# Side-chain preferences of a nanobody modelled against a Povalibacter surface antigen

A lone tryptophan, set in a strand among neighbouring helices and loops, marked the site addressed on a surface antigen from Povalibacter, of which the sequence may cover only one domain. Binding was never measured: every structure and outcome described here came from a predictive model.

Target sequence: MNTRVLLSALAMSTVLLSSGASAAGLGFLKNSPLYYFTQADMKLMNEAARAVLDAPEPHGQREWKNPKTGYSGKVESLGNFRSADGETCRKLKLWNQAKGIESESVFPVCKTEKGDWQLASGKELTKV

Starting nanobody (VHH): EVQLVESGGGLVQAGGSLRLSCVASGIDFNLFALAWYRQPPGNERDWVATIIFDQKTKADSVKGRFTVSRDNAKNTLYLQMNSLEPEDTATYYCWDILYSIWGQGTLVTVSS

In silico complex, binder last:
């Protein structure tokens, strides 16, 4: 009677809050609020971005704030755009603050045929 | 759940090339800030390359040999490794900066 031990591959994706990752790889973020954001701050920012993208209004905006950290941000759509391939796109403006540091960036996102929004860096966009 | 899965590791001769992939799943929308790290046998994890939005950076030790890229439609991060040296032998990990999540790693072995 052959009983084989089932070796469950343990996912290492749950590595504890180890600082084993080199901070040198994050140096380009040192002057950005993103360097300081906790996972909760990141989720609030991402949820605000999704809300703005999913809204029908072409110039929607959403603010977010984490009362535990005091960090905050704002997401704004800069209107509707179209890619050369006919995709529906928006440009998101993100303003964020943490630790007295603030940043602002704009990046394009386009809607897939499945309806998901994805980053569209490098695409030429025409304002609608 | 958000997960990162690396693949494409293996055994390769010195001077050879290898392309690693990291597939992100469980995310509808993500402002992808992703990095490659590597852990040589018996050593600490070292940063290799980072991509956030449309900006890329990489460690001096891999400059000119490695290229990071992404395919946004597939939620996939790539590491193209050329002119491989035995010192590049390591387990390579993908890391999502926004969610602070590591992948399981893929082993690269470069033989003399």
């Amino acid at each position: 009677m052959n009983t084989r031990v089932l070796l469950s591959a343990l996912a290492m994706s749950t590595v504890l809050l180890s600082s084993g990752a080199s901070a040198a790889g994050l140096g380009f973020l040192k002057n950005s609020p993103l360097y300081y954001f906790t996972q909760a701050d990141m989720k609030l920012m991402n949820e605000a971005a999704r809300a703005v993208l999913d809204a029908p209004e072409p110039h929607g905006q959403r603010e977010w704030k984490n009362p535990k950290t005091g960090y905050s941000g704002k997401v704004e759509s800069l209107g509707n755009f179209r890619s050369a391939d006919g995709e529906t796109c928006r440009k998101l403006k993100l303003w964020n603050q943490a630790k007295g540091i603030e940043s602002e960036s704009v990046f394009p996102v386009c809607k897939t045929e499945k309806g998901d929004w994805q980053l569209a860096s490098g695409k030429e966009l025409t304002k609608v | 759940e958000v997960q990162l899965v690396e693949s494409g590791g293996g055994l390769v001769q010195a001077g050879g090339s290898l392309r690693l992939s990291c597939v992100a799943s469980g995310i509808d929308f993500n402002l992808f800030a992703l990095a490659w790290y590597r852990q040589p046998p018996g050593n600490e994890r070292d940063w290799v390359a980072t991509i956030i939005f449309d900006q890329k950076t990489k460690a001096d030790s891999v400059k000119g040999r490695f290229t990071v890229s992404r395919d946004n439609a597939k939620n996939t991060l790539y590491l193209q490794m050329n002119s491989l040296e035995p010192e590049d032998t390591a387990t390579y990990y993908c890391w999502d900066i926004l969610y602070s999540i590591w992948g399981q790693g893929t082993l690269v072995t470069v033989s003399s």

Residues were numbered sequentially along each chain, without an antibody scheme. Mutations always refer to the binder, and each variant was compared with the working design, the best obtained up to that point.

## 1. N30K

Binder N30, in CDR1, only grazed target N46. With lysine there, the nanobody was less likely to bind, by the model. No reliable pose emerged, a result that so marginal a contact did not explain.

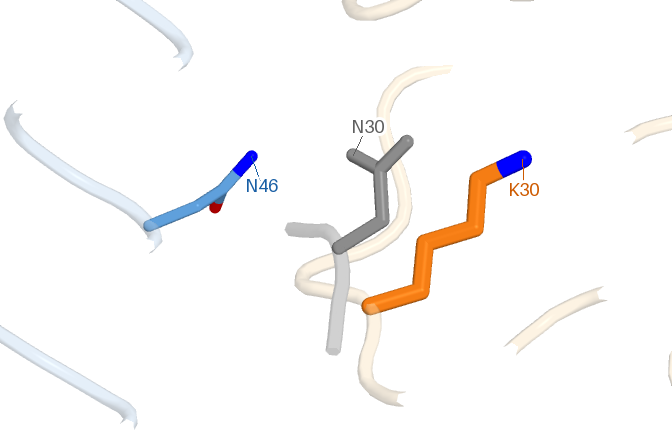
N30K near target N46, with the old side chain gray, the new one orange and the target blue. Throughout, dashed lines are the polar contacts of just the one model drawn; the description keeps to bonds found in a majority of the models.

## 2. D28T/I97Y

Binder D28, in CDR1, formed a salt bridge with target R50, while I97 in CDR3 lay against target L26. The model rated this variant far more likely to bind, and it became the working design.

T28 hydrogen-bonded to target R50 and touched D116, and Y97 reached target S22 as well as L26. Binder L31 also gained a backbone hydrogen bond to target N46. The larger ring may have filled the interface better, although neither mutation could be credited separately.

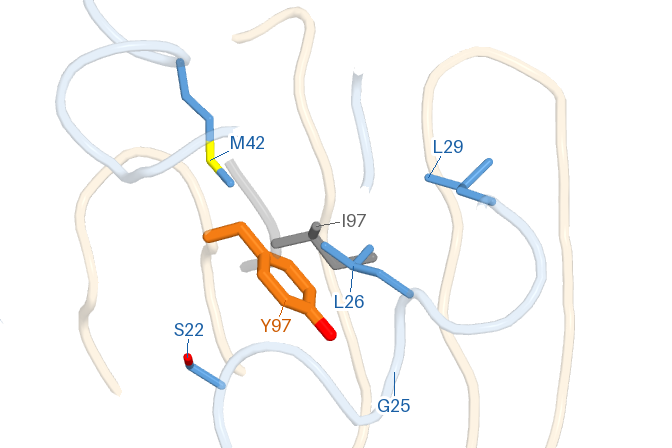
I97Y with target S22, G25, L26, L29 and M42.

## 3. T50S

In CDR2, binder T50 hydrogen-bonded to the backbone of target G25 and rested against F28. Serine left the design less likely to bind, by the model. The F28 contact survived, but the hydrogen bond disappeared and the pose shifted. Since both residues carry a hydroxyl, threonine's methyl group may have held it in position.

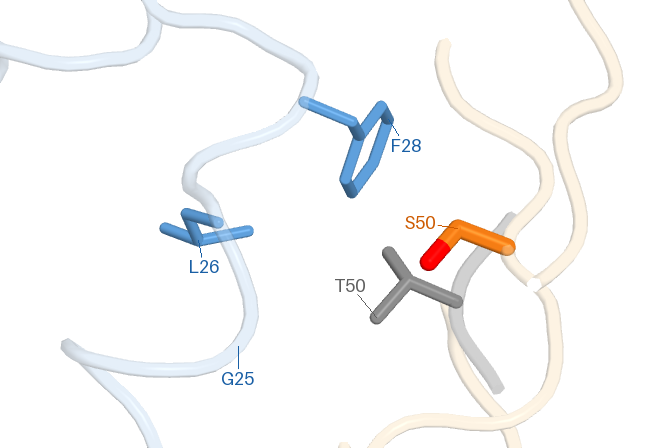
T50S with target G25, L26 and F28.

## 4. L98G

Binder L98, in CDR3, leaned on target M42, K43 and N46 and made a backbone hydrogen bond to Q39. The glycine variant was predicted to be far less likely to bind, and had no dependable pose. Removing the side chain probably both uncovered the target helix and loosened the loop.

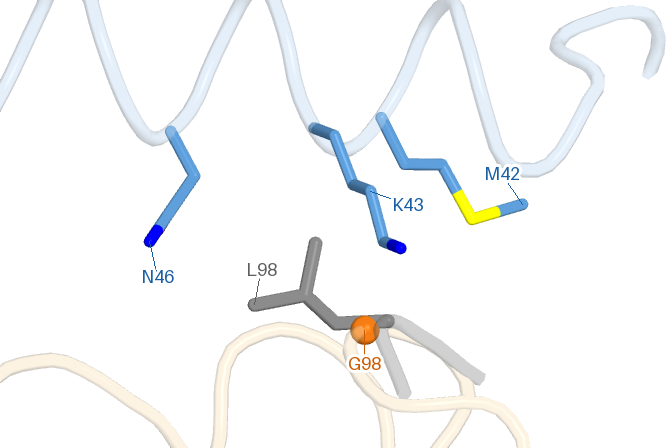
L98G, laid onto the earlier pose, with target M42, K43 and N46.

## 5. F29Y

The CDR1 residue F29 nestled among target N46, A49, R50, L53, V109 and W117, its backbone hydrogen-bonded to N46. Tyrosine made binding far less likely in the model, which could not settle on a pose. This largely nonpolar pocket may have offered neither room nor a partner for the added hydroxyl.

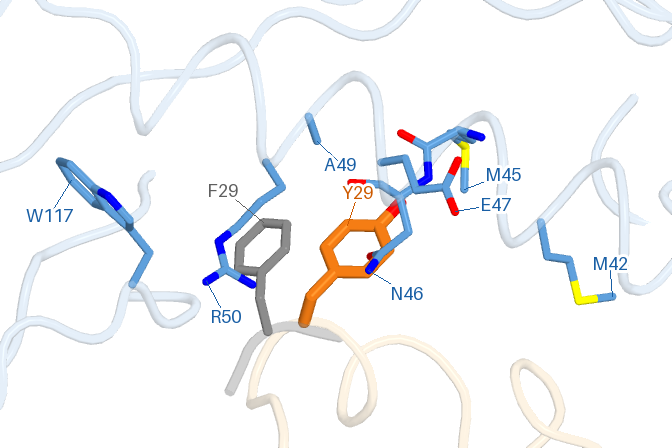
F29Y, laid onto the earlier pose, with target M42, M45, N46, E47, A49, R50 and W117.

## 6. F32L/T50V

Binder F32, in CDR1, contacted target L34, M42 and M45, while T50 bonded to the target's G25 backbone. By the model, the double variant was less likely to bind. The pose moved, L32 no longer reached target L34, and V50, lacking a hydroxyl, kept only the contact with target F28. Either loss could have been responsible.

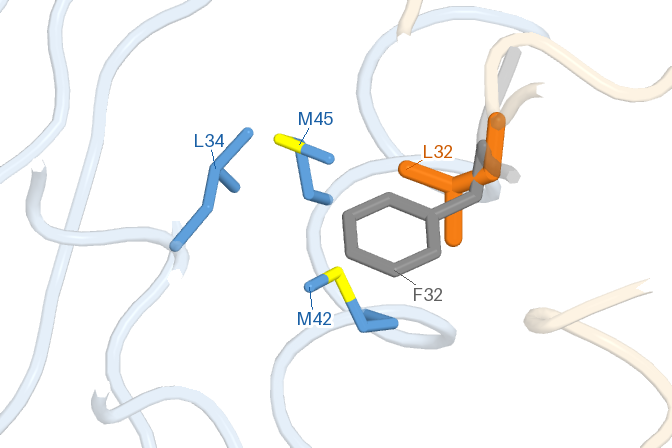
F32L with target L34, M42 and M45.

## 7. F29L/Y97F

Binder F29 occupied the pocket beside target W117, and Y97 lay over target S22 and L26. Together the mutations gave a design far less likely to bind, according to the model. With no credible pose, the effects of losing a ring and losing a hydroxyl could not be separated.

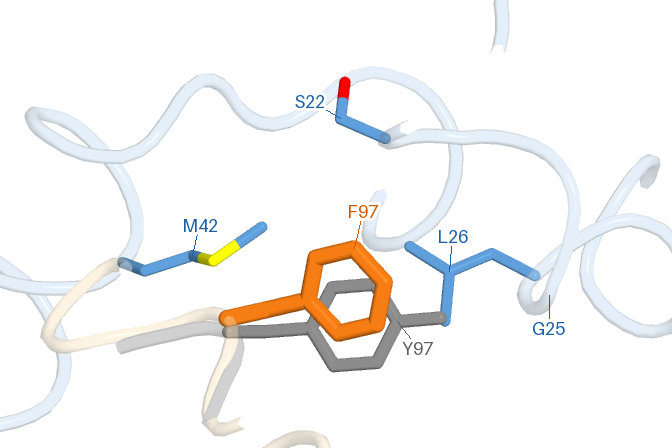
Y97F, laid onto the earlier pose, with target S22, G25, L26 and M42.

## 8. F29L

Here only binder F29, with its contacts to target A49, L53, W117 and their neighbours, was replaced. The model judged the variant far less likely to bind and found no reliable pose. Leucine alone could therefore account for the preceding result. Taken with F29Y, this suggested that the pocket required the flat, unsubstituted ring of phenylalanine.

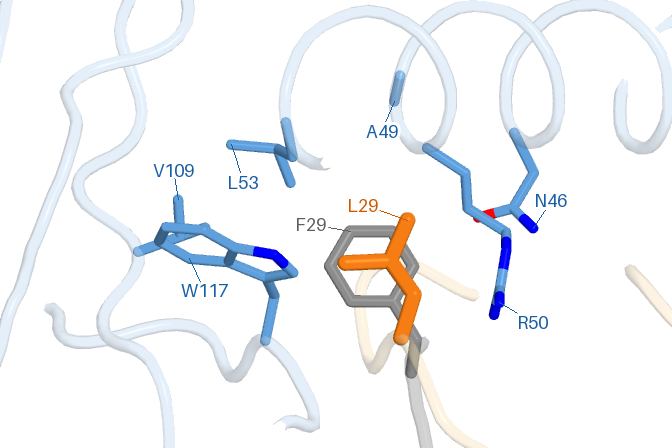
F29L with target N46, A49, R50, L53, V109 and W117.

## 9. Y99N

In the working design, Y99 of CDR3 engaged target Q39 only through a backbone hydrogen bond. Asparagine made the nanobody more likely to bind, by the model, and was carried forward.

The backbone bond persisted. Binder Y37 and N75 gained hydrogen bonds to the target's S22 backbone and Q118, respectively, while T28 lost its bond to target R50. Shedding an unengaged ring may have let the binder settle differently.

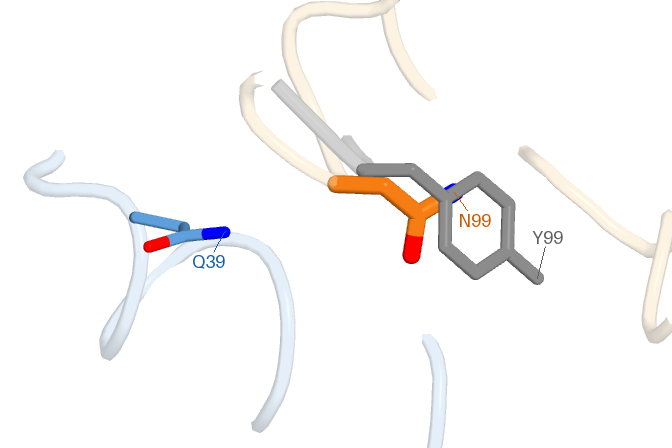
Y99N with target Q39.

## 10. F32I

Binder F32 bridged target L34, M42 and M45. With isoleucine in its place, the design was far less likely to bind in the prediction. I32 held no lasting target contact, and binder F29 lost its backbone bond to target N46. The shorter, β-branched side chain apparently could not span this hydrophobic patch, which may have unsettled the rest of CDR1.

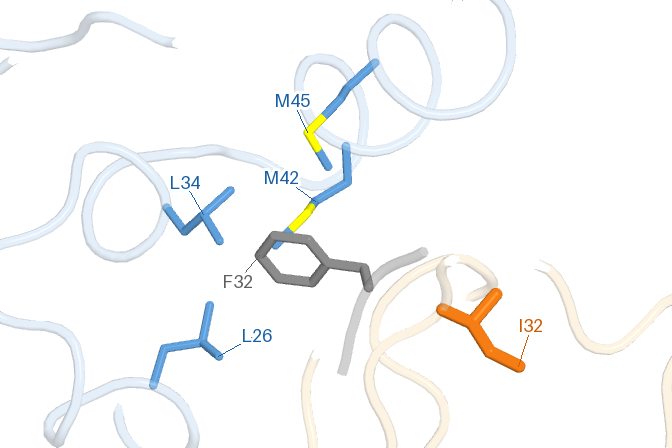
F32I with target L26, L34, M42 and M45.

## 11. S100K

Binder S100, in CDR3, hydrogen-bonded to target Q39. The model scored the lysine variant as far less likely to bind and could not place it with confidence. A long, charged side chain probably did not fit where a small hydroxyl had met the helix.

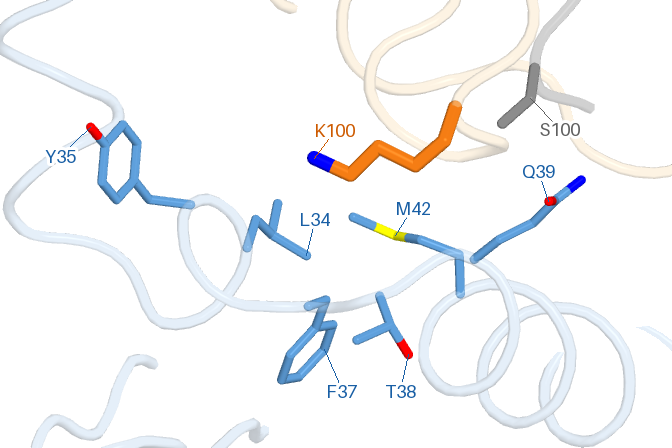
S100K with target L34, Y35, F37, T38, Q39 and M42.

## 12. W95L

At the base of CDR3, binder W95 touched target S22. Binding became far less likely with leucine, by the model, and no convincing pose remained. That contact hardly explained so large an effect; the indole may also have supported the binder's own loops.

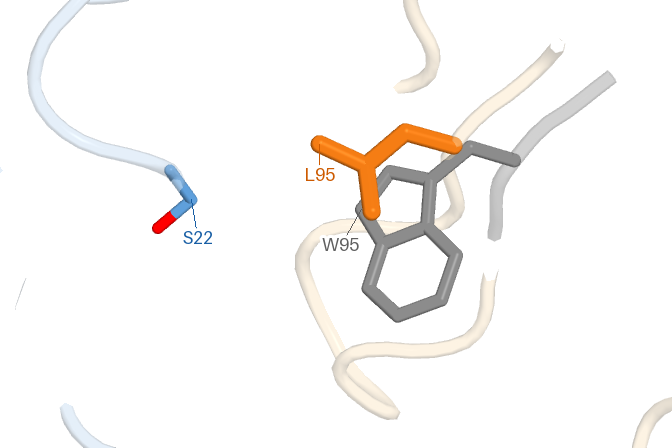
W95L with target S22.

## 13. F29L/F53L

Binder F29 sat beside target W117, and F53 in CDR2 lay against target L34 and F107. The two leucines left the nanobody far less likely to bind, in the model's estimate, and without a dependable pose. Because F29L had already done this alone, little could be inferred about position 53.

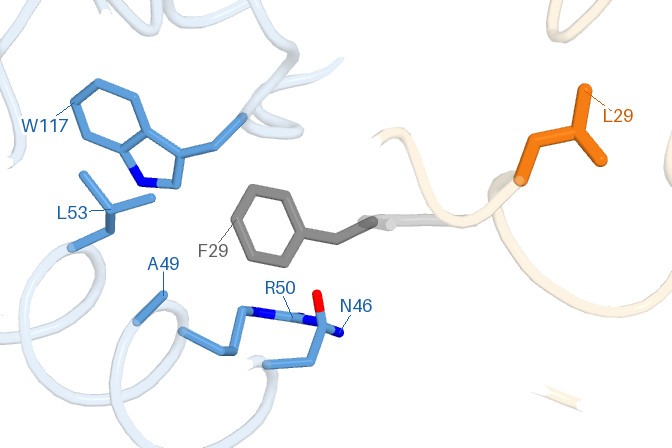
F29L, laid onto the earlier pose, with target N46, A49, R50, L53 and W117.

## 14. A33L/T50K

Binder A33, in CDR1, just brushed target L26, while T50 met target G25 and F28. This variant was computed to be far less likely to bind, and its placement was uncertain. Both mutations added bulk beside the same target loop, so crowding was plausible, as was loss of the threonine hydrogen bond.

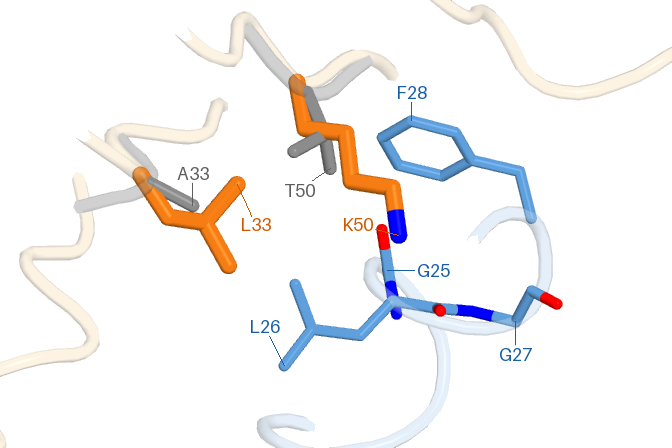
A33L/T50K, laid onto the earlier pose, with target G25, L26, G27 and F28.

## 15. K56T/T57G

In CDR2, binder K56 had no persistent target contact, and T57 rested on target F28. The model found the variant more likely to bind, so both mutations entered the working design.

Each new residue only skimmed target F28. Binder Y97, however, gained a hydrogen bond to the target's A24 backbone and a contact with M42, while Y37 let go of target A21 and S22. Any benefit was probably indirect and could not be assigned to either mutation.

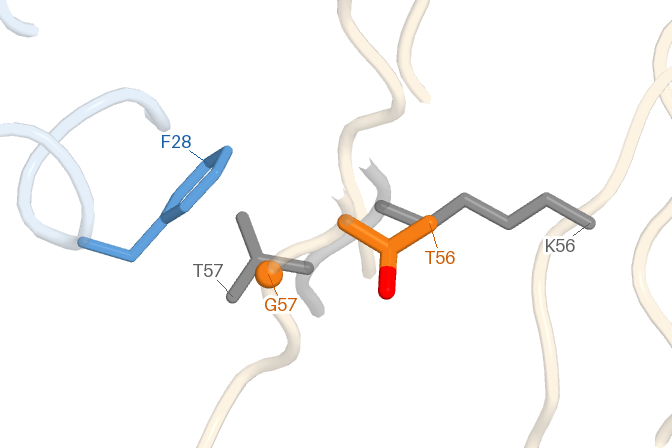
K56T/T57G with target F28.

## 16. I52Y

Binder I52, in CDR2, touched target F28 and L29. Tyrosine yielded a design more likely to bind, by the model, and was retained.

Y52 kept both contacts and extended to target L34 and F107. Its neighbour F53 left target L34 and L94 and picked up P108 and S121. The broad ring seemed to link the target's hydrophobic loop to the adjacent helix and strand.

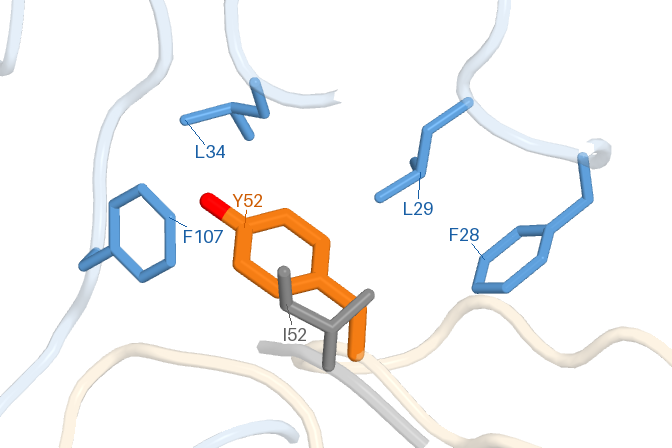
I52Y with target F28, L29, L34 and F107.

## 17. F53Y/Y97V

Binder F53 lay on target F107, P108, L119 and S121, while Y97 touched target S22, L26 and M42 and bonded to the A24 backbone. The pair of mutations made binding far less likely, by the model. Y53 preserved its predecessor's contacts, whereas V97 retained only target M42. This pointed to the smaller residue at 97, although neither mutation was examined alone.

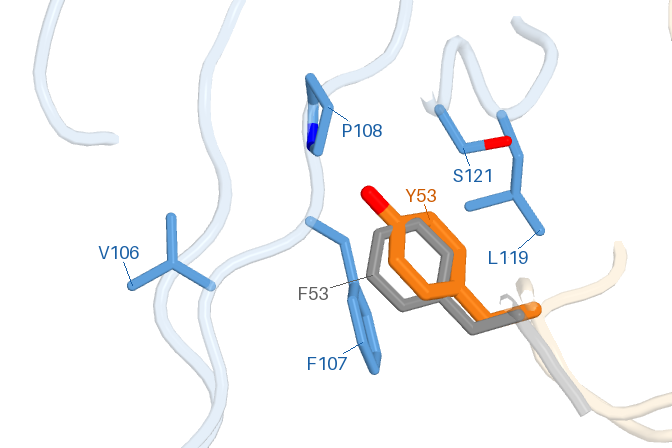
F53Y with target V106, F107, P108, L119 and S121.

## The final design and the preferences of the site

The best design overall was variant 16, carrying D28T/I52Y/K56T/T57G/I97Y/Y99N. The model placed it confidently and rated it far more likely to bind than the starting nanobody.

Final sequence: EVQLVESGGGLVQAGGSLRLSCVASGITFNLFALAWYRQPPGNERDWVATIYFDQTGKADSVKGRFTVSRDNAKNTLYLQMNSLEPEDTATYYCWDYLNSIWGQGTLVTVSS

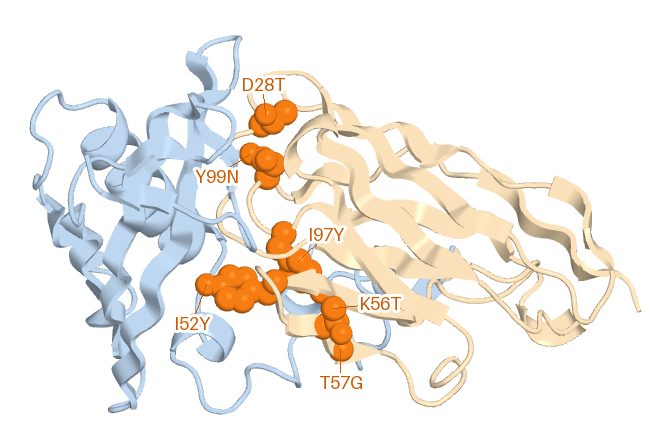
The final complex, with the target pale blue, the binder pale orange and the mutated side chains as orange spheres.

The predictions favored aromatic side chains over the target's hydrophobic patches: binder F29 in the pocket beside target L53 and W117, F32 on target L34 and M42, and Y52 between target F28 and F107. Binder F53 covered the neighbouring strands, and tyrosine appeared to suit position 97, although neither position was varied alone. CDR3 also seemed to need the bulk of W95 and L98, while asparagine was preferred to tyrosine at 99.

Small hydroxyl-bearing residues were favored where the binder met polar groups, with T50 at the target's G25 backbone and S100 at target Q39. The starting salt bridge to target R50 appeared dispensable. The predictions argued against tyrosine or leucine at binder position 29, isoleucine at 32, any tested replacement of T50, smaller residues at 95 or 98, and lysine at 30 or 100.